A phenylalanine sat at the centre of the chosen site, on a helix lined with leucine, methionine and isoleucine and flanked by a loop bearing charged residues. The site belonged to an HNH nuclease domain-containing protein from Macrococcus caseolyticus, and the binder was a 71-residue helical miniprotein.

Target: MARRKKYSEELIEYVREISEGSLRDEILEKTNSKFGLKLTKERLDYLMTQNRIKTGIKTSEQRKRPIGSERETGSRKIMIKIAEPSVWEYKHIVEWRKHYGEIPKGYVVSARNRDLRDTRIENLMLLTKQQVGYLSRKTLKDIDYINDDVIKLINFMIEIKKASEKLKDK

Starting binder: DFFEKIEKIAEKILELAKQGFPPPEEILEDMVEAIKLYVELEETDDEEVKEELQEAIDDLQDYVKEKEKKR

In silico complex, binder last:
């Protein structure tokens, strides 16, 4: 015998009554509250499908995330929703601009501890493309925390290379 | 203090390069190693790391002194 749960007619009719024009999360919360239940989204979806109950709201609207929502990318960065309909930005960029304004041309916002998910302002710094390249080299990638002294030394390394290359062009 | 020593060496090597005496790649690699040892020393305060860093600094200082005499 199938072990499918048969829901009461009272529950089904309540869900039918409140569903049109409602988000599924709203229906779920109201239904669980009214009947003292712990339905999951999957259980509610099943109930609605079996009884041909529809919201009239597109699936994309059902999944709409509010402004301020966050998600982690596969590249270990946090994105934050900043505007409708689906305008997302890296959270470390948003936090930088909030504190200091526009990022100067030729610079990127980088993390001192190499973790851009840690968007505390004291962990953020501006680096040039050349500095990023130097810090990503095989020999320097093992430095776990990049303080200002390390940046100063790397600047000398960059300038020494520039001076050396200038001599070759002569 | 080790940062200041490395910084002064870097300044002198930059000056030599601007004057037509660019460092060989070995010296650049040694400078990178000194930076790594400095960072490790700041994190660990390990006497063995400190000895390695001092040795690296001494070698870089010897290079600078040799090249300044040839100018």
């Amino acid at each position: 015998m199938a072990r499918r749960k048969k829901y009461s007619e009272e529950l089904i009719e309540y869900v039918r009554e409140i569903s049109e024009g409602s988000l599924r999360d709203e229906i779920l919360e109201k239904t669980n509250s009214k009947f003292g239940l712990k339905l999951t989204k999957e259980r509610l979806d099943y109930l609605m499908t079996q009884n041909r109950i529809k919201t009239g709201i597109k699936t994309s609207e059902q999944r709409k995330r509010p402004i301020g929502s966050e998600r982690e990318t596969g590249s270990r960065k946090i994105m934050i929703k900043i505007a409708e309909p689906s305008v997302w930005e890296y959270k470390h960029i948003v936090e930088w601009r909030k504190h200091y304004g526009e990022i100067p041309k030729g610079y990127v916002v980088s993390a001192r501890n190499r973790d851009l998910r840690d968007t505390r302002i004291e962990n953020l710094m501006l680096l040039t493309k050349q500095q990023v390249g130097y810090l990503s080299r095989k020999t320097l990638k093992d430095i776990d925390y990049i303080n200002d002294d390390v940046i100063k030394l790397i600047n000398f390394m960059i300038e020494i290379k520039k001076a050396s290359e200038k001599l070759k062009d002569k | 203090d080790f940062f200041e020593k490395i910084e002064k060496i870097a300044e002198k090597i930059l000056e030599l390069a601007k004057q037509g005496f660019p460092p060989p790649e070995e010296i650049l690699e040694d400078m990178v190693e000194a930076i790594k040892l400095y960072v490790e020393l700041e994190e660990t305060d390990d006497e063995e790391v400190k000895e390695e860093l001092q040795e690296a600094i001494d070698d870089l200082q010897d290079y600078v002194k040799e090249k300044e005499k040839k100018r």

All structures and binding changes were computed, with nothing measured in the lab. Each design was built on, and compared with, the best so far, called the baseline. Residues numbered above 100, such as the central Phe156, are the target's, and all others are the binder's.

## Design 1: positions 13 and 28

In p.Ile13Thr + p.Leu28Phe, the old isoleucine, on the binder's first helix, had packed against Ile160, and the leucine, on its second, against Met157. Predicted affinity was greatly reduced. No reliable pose emerged, so the cause was uncertain. Threonine may have offered too little nonpolar surface, or phenylalanine too much bulk.

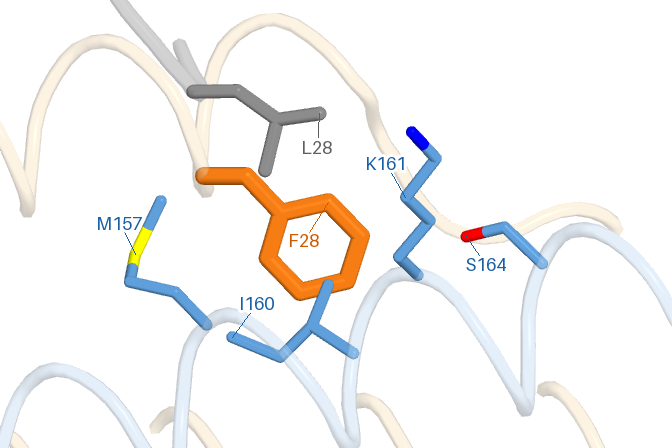
The p.Leu28Phe substitution overlaid on the baseline pose near Met157 and Ile160, with the old side chain gray, the new one orange and target residues blue. These views use one predicted model apiece and draw its polar contacts as dashes; a bond that most other predictions lack is treated as absent in the text.

## Design 2: positions 14 and 28

The pair p.Leu14His + p.Leu28His replaced leucines that had touched Phe156, Glu159 and Ile160, and Met157, respectively. The modelled complex appeared far less stable than the baseline. His14 no longer reached Phe156, while His28 kept Met157 and hydrogen-bonded to Tyr134. That bond probably could not repay the cost of placing polar rings on a nonpolar surface.

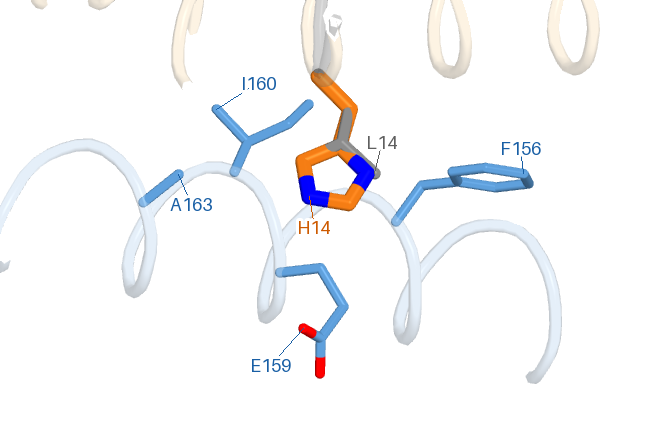
The p.Leu14His substitution beside Phe156, Glu159 and Ile160.

## Design 3: positions 7 and 28

Before p.Glu7Ile + p.Leu28Asn, Glu7 on the first helix had rested on Phe156, and Leu28 on Met157. The binder was predicted to underperform the baseline badly. It could not be placed with confidence, though a small amide would plausibly be a poor partner for methionine.

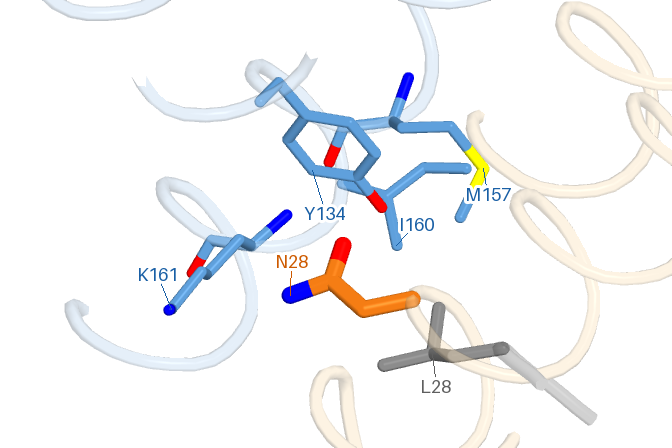
The p.Leu28Asn substitution overlaid on the baseline pose near Tyr134 and Met157.

## Design 4: positions 6, 18 and 38

With p.Ile6Lys + p.Lys18Phe + p.Tyr38Arg, the outgoing residues had respectively packed on Leu153, grazed Ala163 and hydrogen-bonded to Asp149. The computed advantage went to the baseline by a wide margin. There was no dependable pose to inspect, but burying a charge against Leu153 was one possible cost.

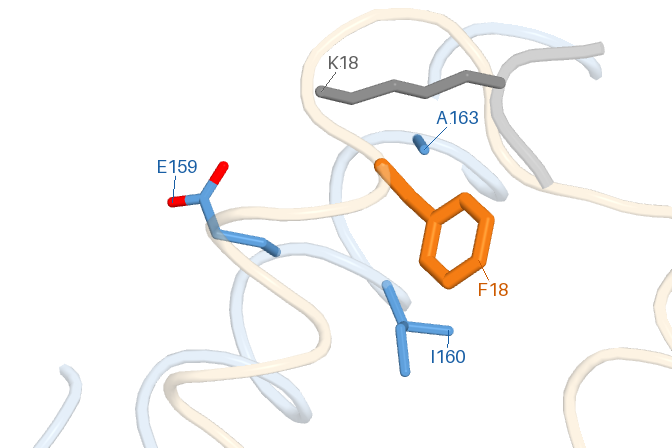
The p.Lys18Phe substitution overlaid on the baseline pose near Glu159 and Ala163.

## Design 5: positions 7, 13 and 28

The set p.Glu7Ile + p.Ile13Tyr + p.Leu28Val altered the contacts with Phe156, Ile160 and Met157, in that order. The binder was expected to hold the target far less firmly. Its placement was unresolved. Tyrosine may have crowded Ile160, or valine fallen short of Met157.

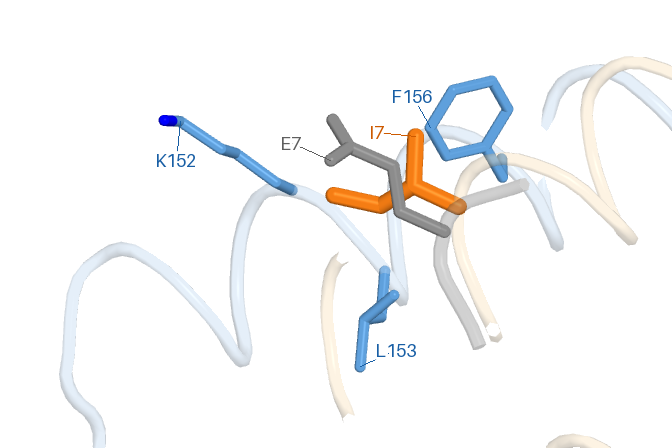
The p.Glu7Ile substitution overlaid on the baseline pose near Lys152 and Phe156.

## Design 6: positions 3 and 14

In p.Phe3Ile + p.Leu14Phe, the old phenylalanine had covered Asp149, Lys152 and Leu153 at the start of the first helix, and the leucine had met Phe156, Glu159 and Ile160. Predicted affinity fell sharply. No trustworthy pose explained why. Both new residues were hydrophobic, which suggested that shape mattered too.

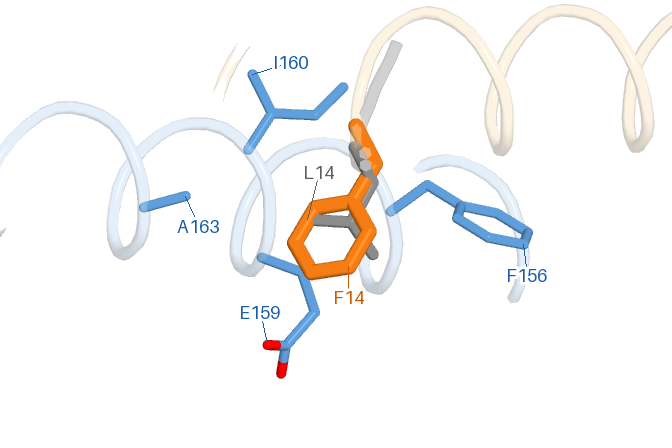
The p.Leu14Phe substitution with Phe156, Glu159 and Ile160.

## Design 7: positions 6 and 43

Before p.Ile6Leu + p.Glu43Lys, Ile6 had packed on Leu153, and Glu43 on the second helix had lain near the like-charged Asp144. The modelled complex appeared more stable, and this design became the baseline.

Leu6 kept Leu153, while Lys43 formed a salt bridge with Asp144. Lys36 also gained contact with Ile143, and Tyr38 packed against Asp149. Turning repulsion into attraction was the likeliest explanation, although neither substitution was tried alone.

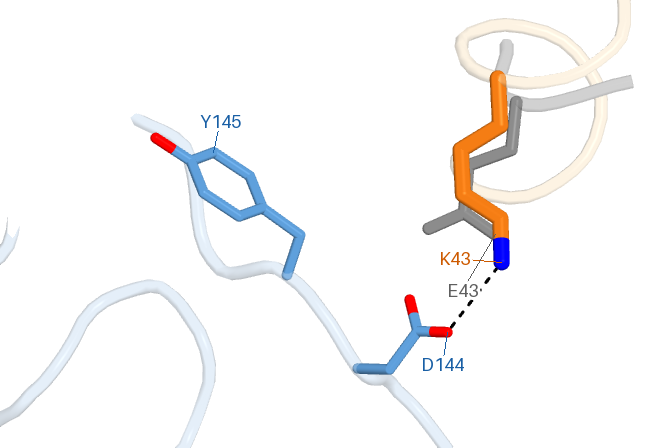
The p.Glu43Lys substitution beside Asp144 and Tyr145.

## Design 8: positions 32 and 35

The pair p.Val32Leu + p.Ile35Met changed the middle of the second helix, where valine had touched Thr139 and Leu140, and isoleucine Leu153. The binder was predicted to outperform the baseline, and both substitutions were carried forward.

Leu32 additionally reached Tyr134 and Met157, and Met35 added Ile154 and Met157. Glu25 paired with Lys161, and Glu29 with Arg137 and Thr139, though Lys36 lost Ile143 and its hydrogen bond to the Thr139 backbone. The longer side chains probably filled the space between the target's loop and helix better.

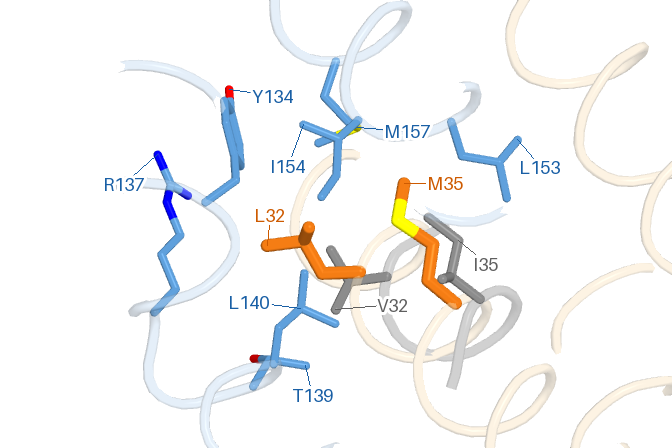
The p.Val32Leu + p.Ile35Met substitutions among Tyr134, Leu140, Leu153 and Met157.

## Design 9: positions 31, 32 and 71

In p.Met31Gln + p.Leu32Ala + p.Arg71Gln, Met31 had packed on Met157 and Ile160, Leu32 had spanned Tyr134, Thr139, Leu140 and Met157, and the terminal Arg71 had lacked a steady partner. The computed advantage lay with the baseline.

Gln31 only brushed Ile160, Ala32 kept just Thr139 and Leu140, and Gln71 stayed free. Met35 gained Ile143, but both it and Leu28 left Met157. Uncovering that methionine was the probable cost.

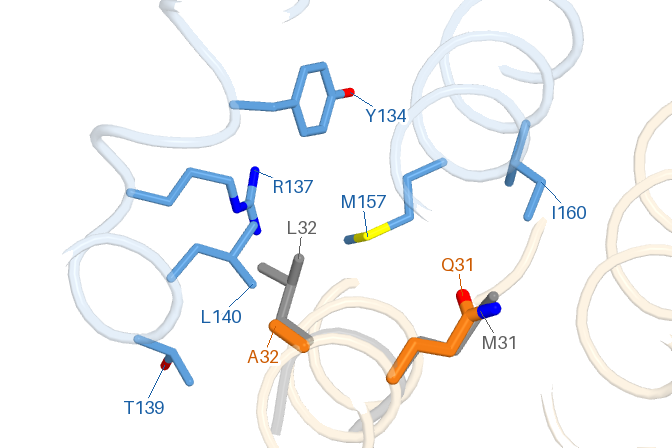
The p.Met31Gln + p.Leu32Ala substitutions near Leu140, Met157 and Ile160.

## Design 10: positions 28, 35 and 38

Before p.Leu28Ile + p.Met35Ile + p.Tyr38Trp, Leu28 had touched Met157 and Lys161, Met35 had touched Leu153, Ile154 and Met157, and Tyr38 had packed against and hydrogen-bonded to Asp149. The binder was expected to hold the target more firmly, and it became the baseline.

Ile28 kept Met157, the restored Ile35 met Leu140 and Leu153, and Trp38 spread over Asp149, Val150 and Leu153. Glu25 switched from Lys161 to Arg137, and Met31 lost Ile160. The broad indole may have outweighed the lost hydrogen bond, but its share could not be separated.

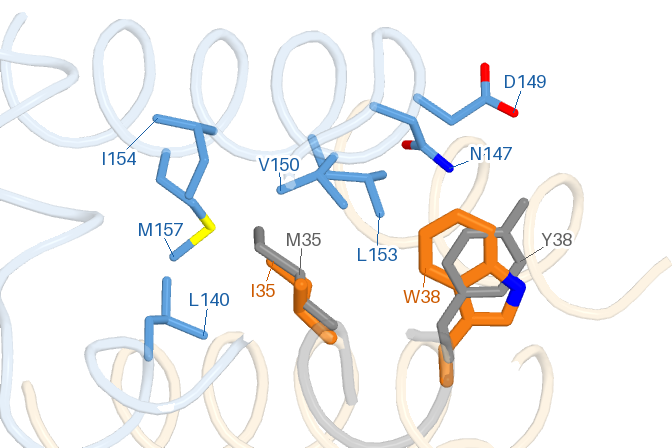
The p.Met35Ile + p.Tyr38Trp substitutions near Leu140, Asp149, Val150 and Leu153.

## Design 11: positions 3, 32 and 33

The set p.Phe3Tyr + p.Leu32Arg + p.Glu33Ile replaced the ring on Asp149, Lys152 and Leu153, the leucine linking the target's loop to Met157, and a glutamate that skimmed Thr139. Predicted affinity dropped steeply.

Tyr3 lost Lys152, and Ile33 remained peripheral. Arg32 hydrogen-bonded to Tyr134 but left Met157 and approached the positive Arg137, whose salt bridges with Glu25 and Glu29 disappeared. Repulsion and lost packing probably outweighed a new Lys36–Asp142 bridge.

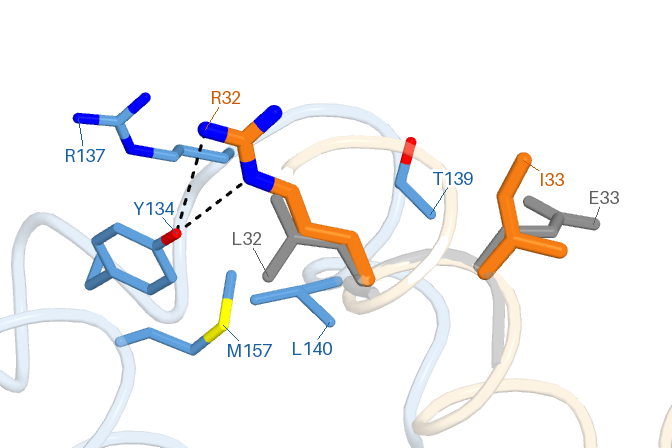
The p.Leu32Arg + p.Glu33Ile substitutions near Tyr134, Arg137 and Thr139.

## Design 12: positions 3, 22 and 36

In p.Phe3His + p.Pro22Asn + p.Lys36His, Phe3 had covered Asp149, Lys152 and Leu153, Pro22 in the binder's loop had rested on Ser164 and Leu167, and Lys36 had lain on Thr139. The modelled complex appeared less stable than the baseline.

His3 retained only Asp149, Asn22 hydrogen-bonded to Ser164 but lost Leu167, and His36 made only glancing contacts. Glu7 also neared the like-charged Asp149. Thinner packing at the edges was a likely cause.

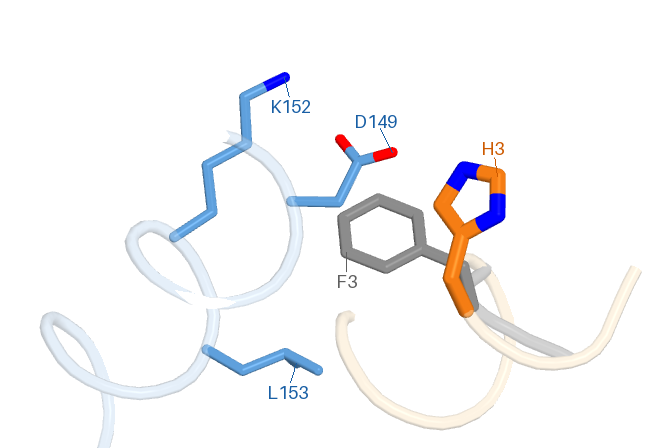
The p.Phe3His substitution beside Asp149, Lys152 and Leu153.

## Design 13: positions 3, 23 and 32

With p.Phe3Tyr + p.Pro23Leu + p.Leu32Gln, the same ring and leucine as in design 11 were replaced, along with a loop proline that had packed on Ile160. The binder was predicted to fall far short of the baseline. No credible pose was found. Like alanine and arginine, glutamine may have been unable to reproduce leucine's nonpolar packing.

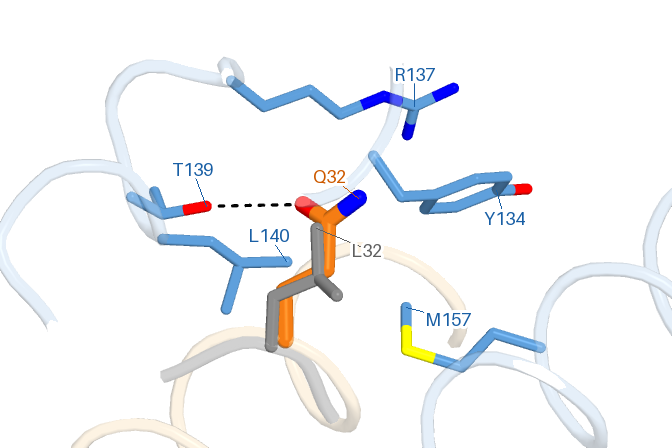
The p.Leu32Gln substitution near Tyr134, Leu140 and Met157.

## Design 14: positions 7 and 21

Before p.Glu7Arg + p.Phe21Tyr, Glu7 had leaned on Phe156, and Phe21 in the binder's loop had grazed Leu167. Computed binding was roughly a tie, and the baseline was kept. Both contacts persisted, suggesting that the long side chain at position 7 mattered more than its charge.

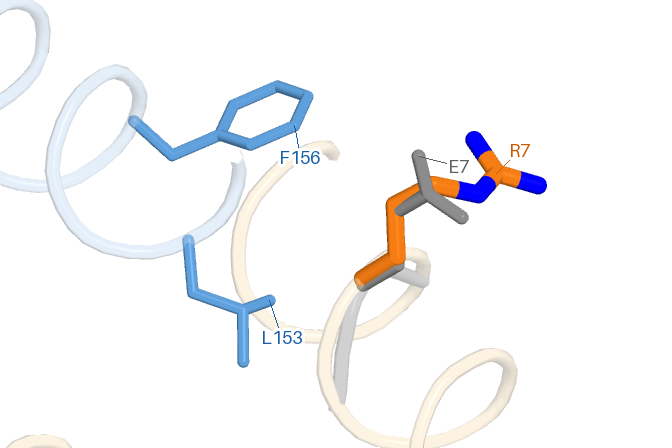
The p.Glu7Arg substitution beside Leu153 and Phe156.

## Design 15: positions 23 and 31

In p.Pro23Ile + p.Met31Trp, the proline had touched Ile160, and the methionine Met157. The binder was expected to hold the target less firmly than the baseline.

Ile23 kept Ile160, and Trp31 packed on Leu153, Phe156 and Met157 while hydrogen-bonding to the Leu153 backbone. Glu7 gained Lys152 and Ile35 gained Ile154, but Pro22 lost Ser164 and Leu167, and Leu32 lost Met157. A bulky ring or a loosened loop may have displaced these neighbours.

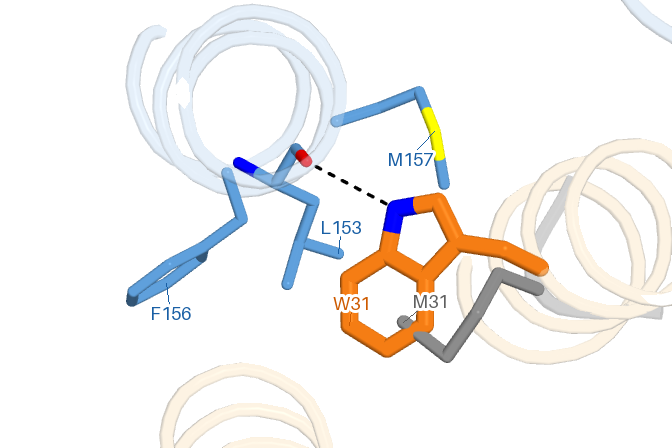
The p.Met31Trp substitution against Leu153, Phe156 and Met157.

## The resulting binder

Design 10 was the best overall, carrying p.Ile6Leu + p.Leu28Ile + p.Val32Leu + p.Tyr38Trp + p.Glu43Lys. Its interface was confidently modelled, and its predicted binding far exceeded that of the start.

Final binder: DFFEKLEKIAEKILELAKQGFPPPEEIIEDMLEAIKLWVELEKTDDEEVKEELQEAIDDLQDYVKEKEKKR

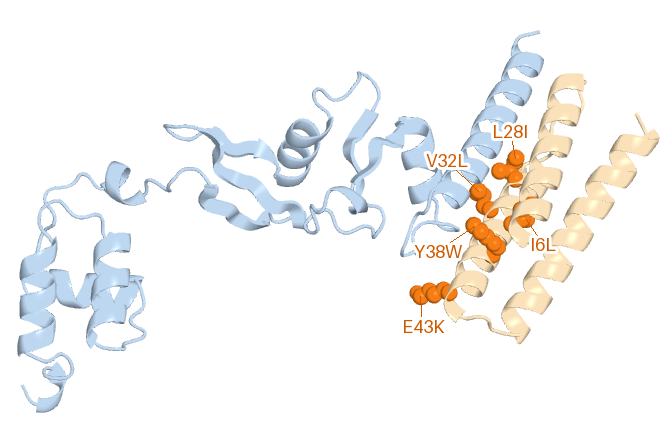
The whole final complex, with the target pale blue, the binder pale orange and side chains that differ from the start as orange spheres.

The predictions favored nonpolar cover along the target's helix: Phe3, Leu6 and Ile35 on Leu153, Ala10 and Leu14 on Phe156, Ile13 and Pro23 on Ile160, and Ile28 and Met31 on Met157. They also favored leucine at position 32 to join that helix to the target's loop, tryptophan at 38 over Val150, and proline at 22 against Leu167. Complementary charges suited the rim, with Lys43 facing Asp144 and Glu25 and Glu29 facing Arg137.

The predictions disfavored polar or shortened side chains in the core, positive charge near Arg137, replacement of Phe3 or the loop prolines, and added bulk at positions 13, 14, 28 and 31. Because substitutions always came in groups, each of these preferences remained an inference.